# Substitutions in a nanobody against a Corynebacterium ArsR family regulatory protein

The nanobody covered a surface of the Corynebacterium ArsR family regulatory protein where helices present leucines beside acidic side chains, bordered by loops and strands. All structures and outcomes here were predicted by a model, and experiments might show different effects on binding.

Target sequence: MQTVKAAALFKVLSDPTRLQLLYLVAENPERLCCVDLSEALAVSAPTVTHHMKKLADANLVTRHKRGKWAYYEIVNDEFARVHELIRTL

Starting nanobody: EVQLVESGGGLVQPGGSLTLSCAASGFTIGNYWSAWYRQAPGKKRELVAGISSRGRTRYMDSVKGRFTISRDNAKNSVYLQMNSLRAEDTAVYYCAAIIKTDYRARFYWGQGTLVTVSS

Folding the sequences together gives this model.
Amino acid sequence: MQTVKAAALFKVLSDPTRLQLLYLVAENPERLCCVDLSEALAVSAPTVTHHMKKLADANLVTRHKRGKWAYYEIVNDEFARVHELIRTL
Amino acid sequence: EVQLVESGGGLVQPGGSLTLSCAASGFTIGNYWSAWYRQAPGKKRELVAGISSRGRTRYMDSVKGRFTISRDNAKNSVYLQMNSLRAEDTAVYYCAAIIKTDYRARFYWGQGTLVTVSS
């Protein structure tokens, strides 16, 4: 992995709230939307939306719509690239 | 030790009612977001109803108007009143809470209670 790309991924991961959101998304219960995440973490709904957009733009999560419901899934391949980088240190 | 213990599941006829209970121990459930989930055979676990620490409630569309989530802080318990039950409500129902710490927010789950709706 190129150093510039690795630095961009770590920069996306460098927020405590965003990490807490990732922990909850990794449990992957269906229909836990931004409003529920907002209530669970005591963080505003717009803030949750902002963080989830940053994660999605970096290809760390994918957003799925089922009717009017949305949920997020971890992109395992992208996290495997980060894990490989750290393992070689 | 954090524990959630569900009770109240059973066999009920279509159109009937059941009340599910979730007793929490090891933490104060009223300080956290909690919920009822359900999982039918061959399906993913899905959110049925949630209640925030402030008492705000949210429901999946198919149960809205039929199910009511509530909390009794004195009993450290969360409830799901289920009315007008349908065959499609047949599932194992799980109580859940999200506990946030400085290390990791995570779900805690009960063992589940089976609800069967059939004639």
């Amino acid at each position: 992995m190129q150093t510039v790309k690795a630095a961009a991924l770590f920069k996306v991961l460098s927020d405590p709230t965003r990490l807490q959101l990732l922990y909850l998304v990794a449990e992957n219960p269906e229909r836990l939307c931004c409003v529920d995440l907002s209530e669970a973490l005591a963080v505003s709904a717009p803030t949750v939306t902002h963080h989830m957009k940053k994660l999605a733009d970096a290809n760390l999560v994918t957003r799925h719509k089922r009717g009017k419901w949305a949920y997020y899934e971890i992109v395992n391949d992208e996290f495997a690239r980060v894990h490989e980088l750290i393992r070689t240190l | 030790e954090v524990q959630l213990v569900e009770s109240g599941g059973g066999l009920v006829q279509p159109g009937g009612s059941l009340t599910l209970s979730c007793a929490a121990s090891g933490f104060t459930i009223g300080n956290y977001w909690s919920a009822w989930y359900r999982q039918a055979p061959g399906k993913k676990r899905e959110l049925v109803a949630g209640i925030s620490s402030r008492g705000r409630t949210r429901y999946m569309d198919s149960v809205k108007g039929r199910f009511t989530i509530s909390r009794d802080n004195a009993k450290n318990s969360v409830y799901l009143q289920m009315n007008s039950l349908r065959a499609e409500d047949t599932a194992v129902y799980y109580c859940a809470a999200i506990i946030k710490t400085d290390y990791r927010a995570r779900f805690y789950w009960g063992q589940g209670t089976l609800v069967t709706v059939s004639s």

Numbering is sequential along each chain rather than by an antibody scheme. Residues belong to the binder unless marked as the target's.

## Variant 1: A105P and F107L

A105P with F107L, both in CDR3, ranked better than the starting design. A105 had touched target L24 and made a backbone hydrogen bond to target Q20. Proline gave up that bond but laid its ring against target Q20, Y23, L24 and L41, a largely nonpolar patch that plausibly suited it. L107 exchanged the phenylalanine's contacts with target L24, E27, P29 and L32 for target N28. In the framework, Y37 gained a hydrogen bond to the target R31 backbone and K44 a salt bridge to target E30. Both substitutions were carried forward, their separate contributions unresolved.

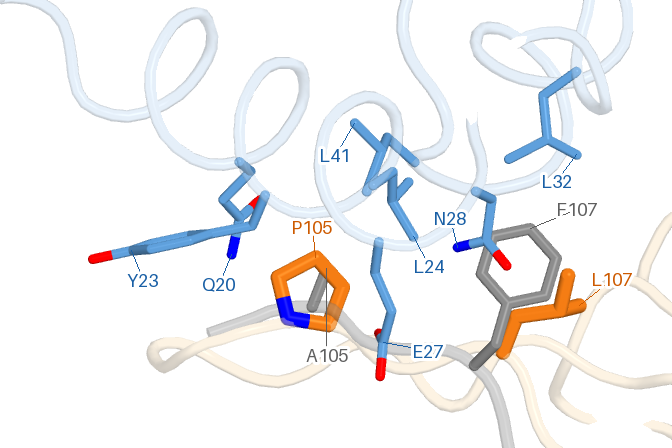
A105P and F107L near target Q20, Y23, L24, N28 and L41, with old side chains gray, new ones orange and target residues blue. The close-ups each come from a single predicted structure, whose polar contacts are dashed; only those that persist from model to model count as bonds in the text.

## Variant 2: W33H, K100E and D102R

W33H, K100E and D102R together were expected to reduce affinity relative to the running best. In CDR1, W33 had spanned target L32, D36, E39 and A40; histidine hydrogen-bonded to target D36 but left both nonpolar residues. In CDR3, E100 lost the lysine's contact with target L41, and R102 found no lasting partner. The binder shifted, and its new polar contacts apparently did not compensate.

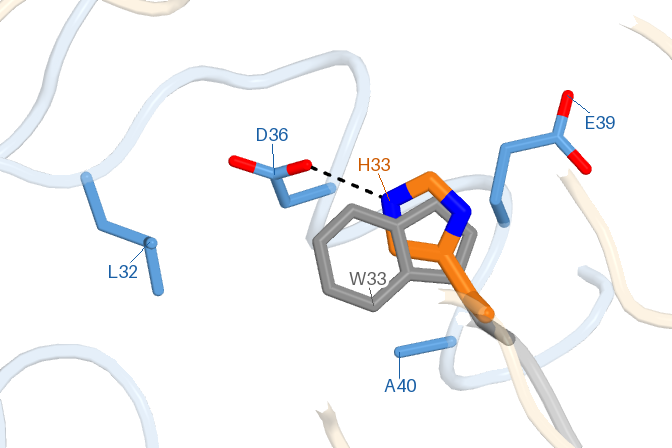
W33H beside target L32, D36, E39 and A40.

## Variant 3: R58M, K100R and R106S

The combination of R58M, K100R and R106S ranked far worse than the running best. R58 in CDR2 and R106 in CDR3 had formed salt bridges with target D36 and E27, respectively, while K100 lay against target L41. The variant could not be placed reliably, so the loss of those charge pairs was only a possible cause.

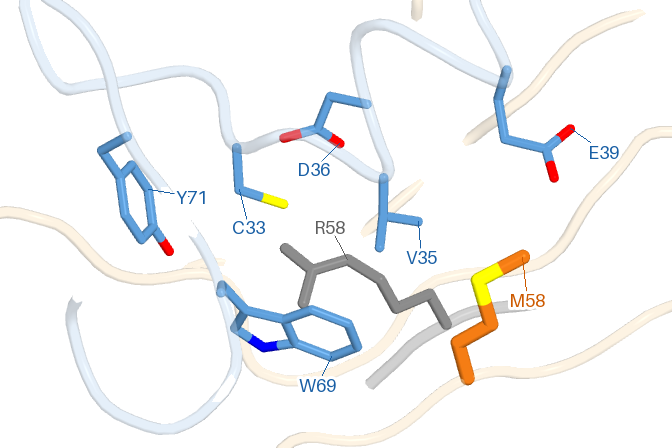
R58M near target V35, D36 and W69.

## Variant 4: W33K and T101L

With W33K and T101L, the design was far inferior by the score. K33 formed salt bridges with target D36 and E39 but no longer covered target L32 and A40. In CDR3, L101 lost the threonine's backbone hydrogen bond to target Q20, and I98 parted from target L24. Charge pairing seemed a poor replacement for a broad aromatic face, although T101L may have shared responsibility.

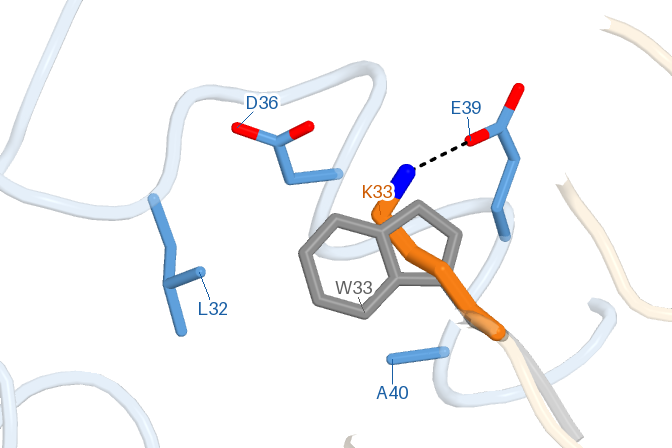
W33K with target L32, D36, E39 and A40.

## Variant 5: T101S and D102E

T101S and D102E were expected to enhance affinity, and the variant became the running best. Serine, which lacks threonine's methyl group, kept the backbone hydrogen bond to target Q20. Glutamate, like the shorter aspartate, only grazed that residue. The contacts did not explain the gain.

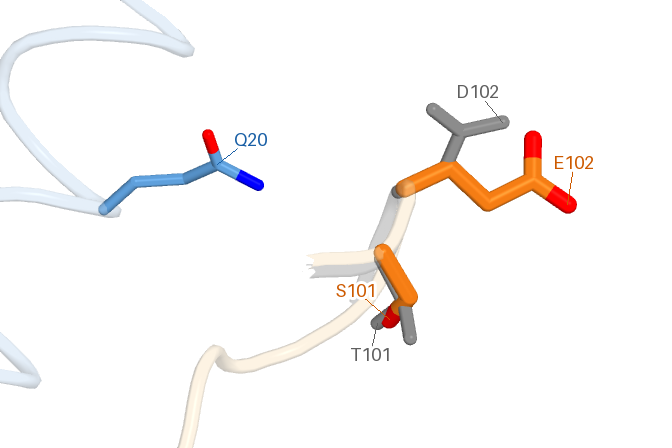
T101S and D102E beside target Q20.

## Variant 6: I98V and P105Q

Pairing I98V with P105Q produced a far worse ranking. I98 had rested on target L24, L32 and A40, and P105 on the adjoining patch. Shortening one CDR3 side chain and making the other polar may have weakened this nonpolar cluster, but no dependable binding geometry emerged to confirm it.

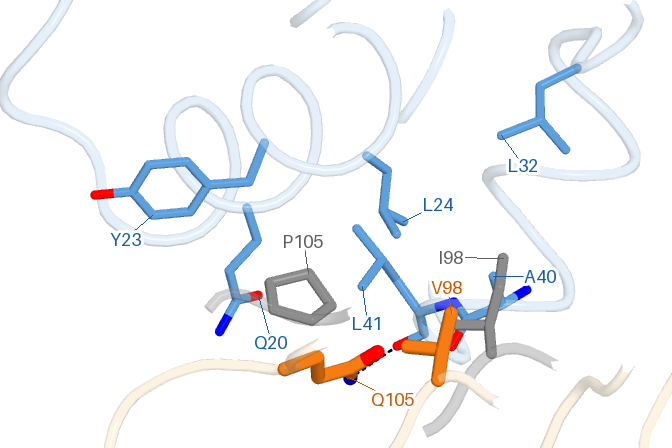
I98V and P105Q among target Y23, L24, L32, A40 and L41.

## Variant 7: R58M, R106Q and L107E

A large reduction in affinity was expected from R58M, R106Q and L107E. Methionine preserved the arginine's packing against target V35 and W69 but not its salt bridge to target D36, and Q106 merely brushed target E27. E107 added a hydrogen bond to target N28 and contact with target L32. Removing two positive charges while adding a negative one probably suited this acidic surface poorly.

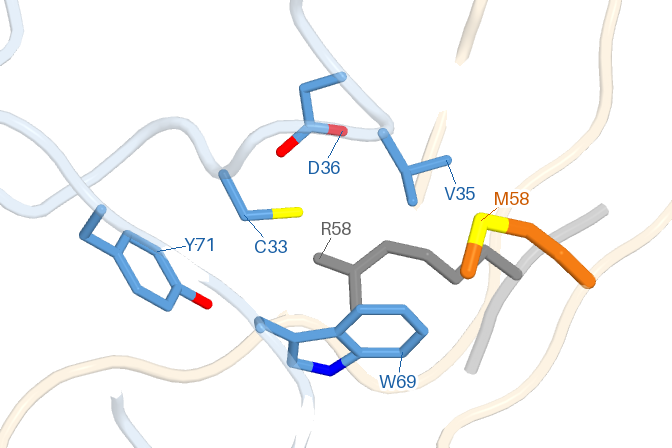
R58M beside target V35, D36 and W69.

## Variant 8: K100R and L107F

K100R with L107F was far inferior to the running best by the score. K100 had hydrogen-bonded to the target L41 backbone in that design; arginine bonded to the target A40 backbone instead and touched target A40, L41 and A42. The restored F107 left target N28 for target L24, E27 and L32, while Y37 lost its bond to target R31. Local contacts broadened, so they offered no clear reason for so large a decline.

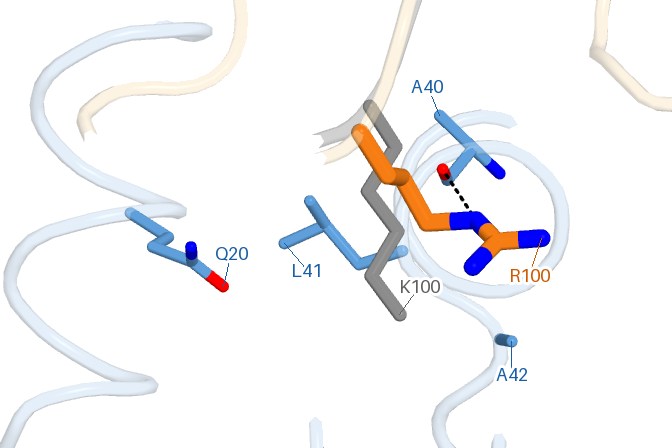
K100R near target Q20, A40, L41 and A42.

## Variant 9: W33F, R56K and R106S

The variant bearing W33F, R56K and R106S ranked far worse. It shrank the ring covering target L32 and A40, shortened the CDR2 residue paired with target E39, and removed the charge facing target E27. Its position on the target was too uncertain to show which change mattered.

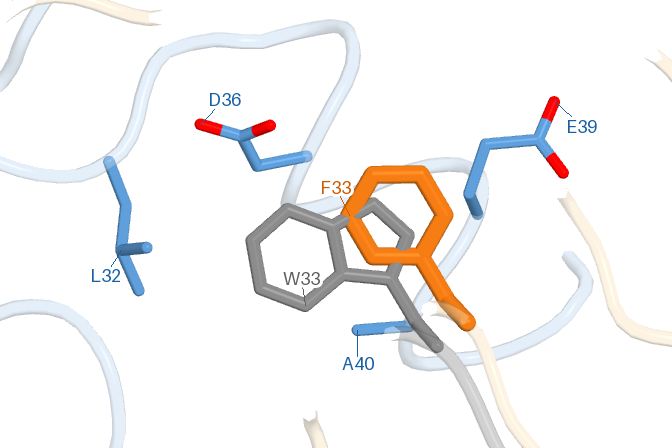
W33F with target L32, D36, E39 and A40.

## Variant 10: S101V and P105Q

S101V and P105Q were expected to reduce affinity. V101 lost the serine's backbone hydrogen bond to target Q20. Q105 made its own backbone bond there, but of the proline's packing it kept only target L41. Uncovering target Y23 and L24 may have contributed.

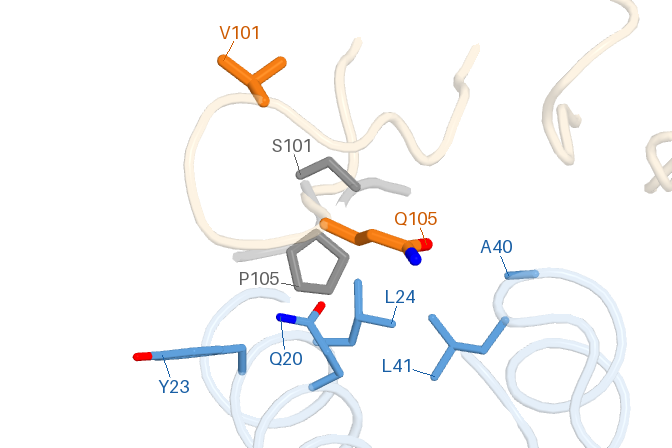
S101V and P105Q near target Q20, Y23, L24 and L41.

## Variant 11: R58K and P105T

By the score, R58K with P105T was far inferior. Lysine retained the positive charge and contact with target W69, yet lost target V35 and the salt bridge to target D36, suggesting that arginine's reach and shape mattered. T105 hydrogen-bonded to target Q20 and still met target L24 and L41, but not target Y23.

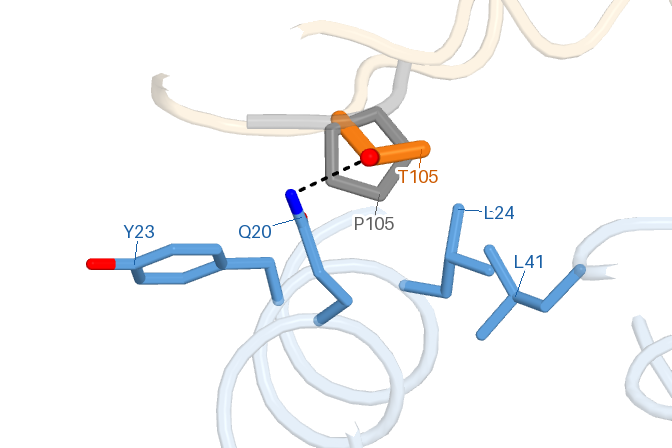
P105T beside target Q20, Y23, L24 and L41.

## Variant 12: R106K and L107D

R106K and L107D ranked worse than the running best. Lysine did not maintain the arginine's salt bridge to target E27. D107 hydrogen-bonded to target N28, where leucine had packed, but brought a negative charge close to target E27. Attraction thus appeared to give way to repulsion.

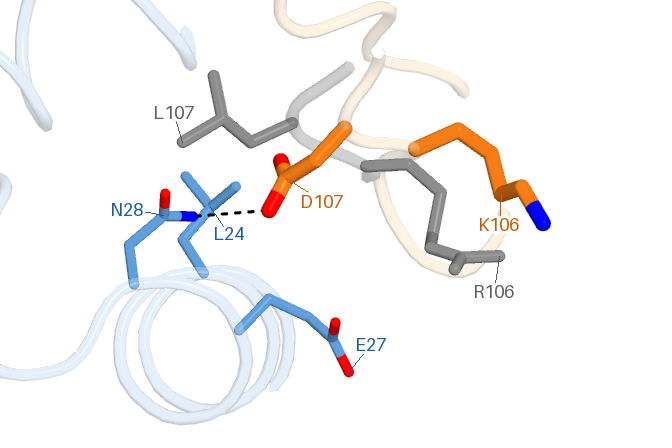
R106K and L107D near target L24, E27 and N28.

## Variant 13: S52T, R58S and L107Q

Together, S52T, R58S and L107Q were expected to reduce affinity greatly. T52 in CDR2 touched target E39 as serine had, and Q107 kept target N28 while adding target L32. The short S58 lost target D36 and W69 and scarcely reached target V35, making it the likeliest cause, though it was not tested alone.

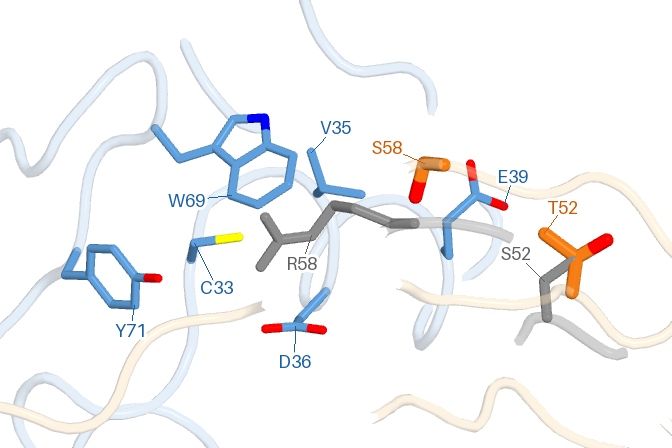
R58S and S52T with target V35, D36, E39 and W69.

## Variant 14: I29S, S34T and E102D

I29S, S34T and E102D proved superior by the score and were all carried forward. Neither CDR1 position, 29 or 34, contacted the target consistently before or after, and the restored D102 still only skimmed target Q20. Elsewhere, R45 gained packing against target R31 and K100 against target A42, while R106 kept only its salt bridge to target E27. An indirect effect on loop shape was possible, but the contacts left the cause open.

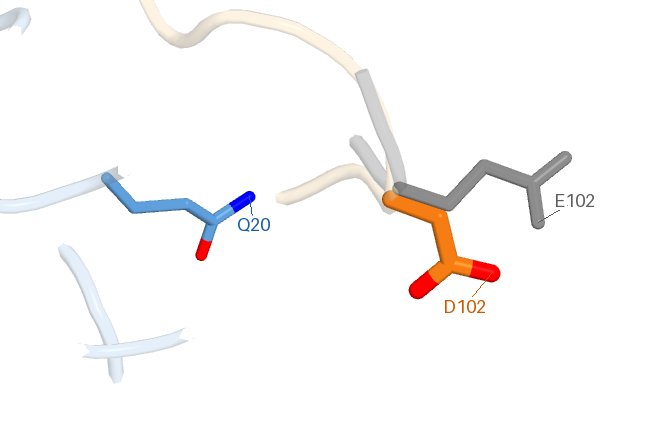
E102D beside target Q20.

## Variant 15: W33D, R58I and Y103W

W33D, R58I and Y103W ranked far worse than the new running best. No reliable complex was obtained. An aspartate where W33 had met target D36 and E39 could be repelled, and isoleucine could not replace the R58 salt bridge. Y103 in CDR3 had bonded to target Q20 through its backbone, leaving the effect of a larger ring unclear.

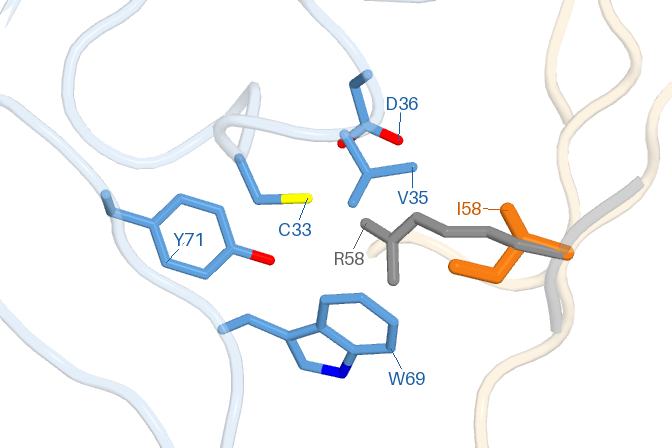
R58I, with the variant laid onto the earlier design's pose, near target V35, D36 and W69.

## Variant 16: S52Q, R56Q and P105W

S52Q, R56Q and P105W were expected to reduce affinity sharply. S52 and R56 had both met target E39, and glutamine lacks the charge for the latter's salt bridge. Tryptophan may have been too bulky for the proline's site at target Y23, L24 and L41, although the variant's placement remained uncertain.

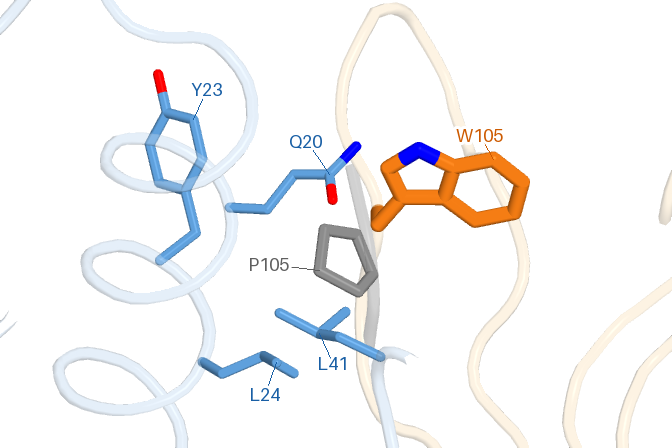
P105W among target Q20, Y23, L24 and L41.

## Variant 17: W33N, S101T and R106V

The set W33N, S101T and R106V was far inferior by the score. Its contacts could not be assigned with confidence. Threonine at 101 had earlier supported the same backbone bond to target Q20 as serine, so losing the W33 ring and the R106 charge opposite target E27 seemed the likelier explanation.

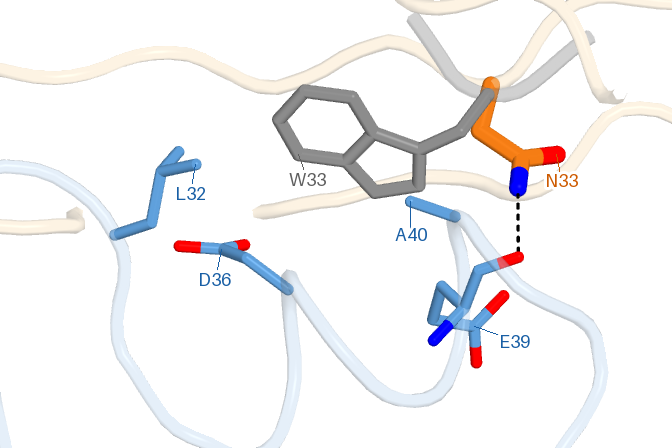
W33N beside target L32, D36, E39 and A40.

## The resulting design and the target's preferences

Variant 14 was the best overall and ranked far better than the start, from which it differed by I29S, S34T, T101S, A105P and F107L.

Final nanobody: EVQLVESGGGLVQPGGSLTLSCAASGFTSGNYWTAWYRQAPGKKRELVAGISSRGRTRYMDSVKGRFTISRDNAKNSVYLQMNSLRAEDTAVYYCAAIIKSDYRPRLYWGQGTLVTVSS

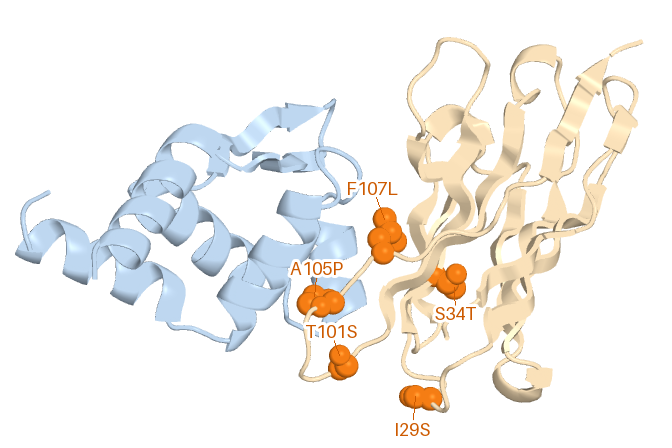
The whole final complex, with the target pale blue, the binder pale orange and side chains that differ from the start as orange spheres.

Because substitutions always came in groups, preferences at single positions remained inferences. The predictions favored nonpolar cover for the target's leucines: a broad tryptophan at 33 over target L32 and A40, isoleucine at 98 against target L24 and L32, and a compact proline at 105 against target Y23, L24 and L41. Around these, they favored arginines at 56, 58 and 106, paired with target E39, D36 and E27, respectively. The preferred CDR3 also had lysine at 100, leucine at 107 and a small serine at 101, whose backbone, like that of Y103, bonded to target Q20.

The predictions disfavored every combination that replaced W33, R58, P105 or R106, even with a similar side chain, and those that placed an acid at 100 or 107. Added hydrogen bonds or salt bridges did not rescue variants that gave up the nonpolar cover or the arginine pairings.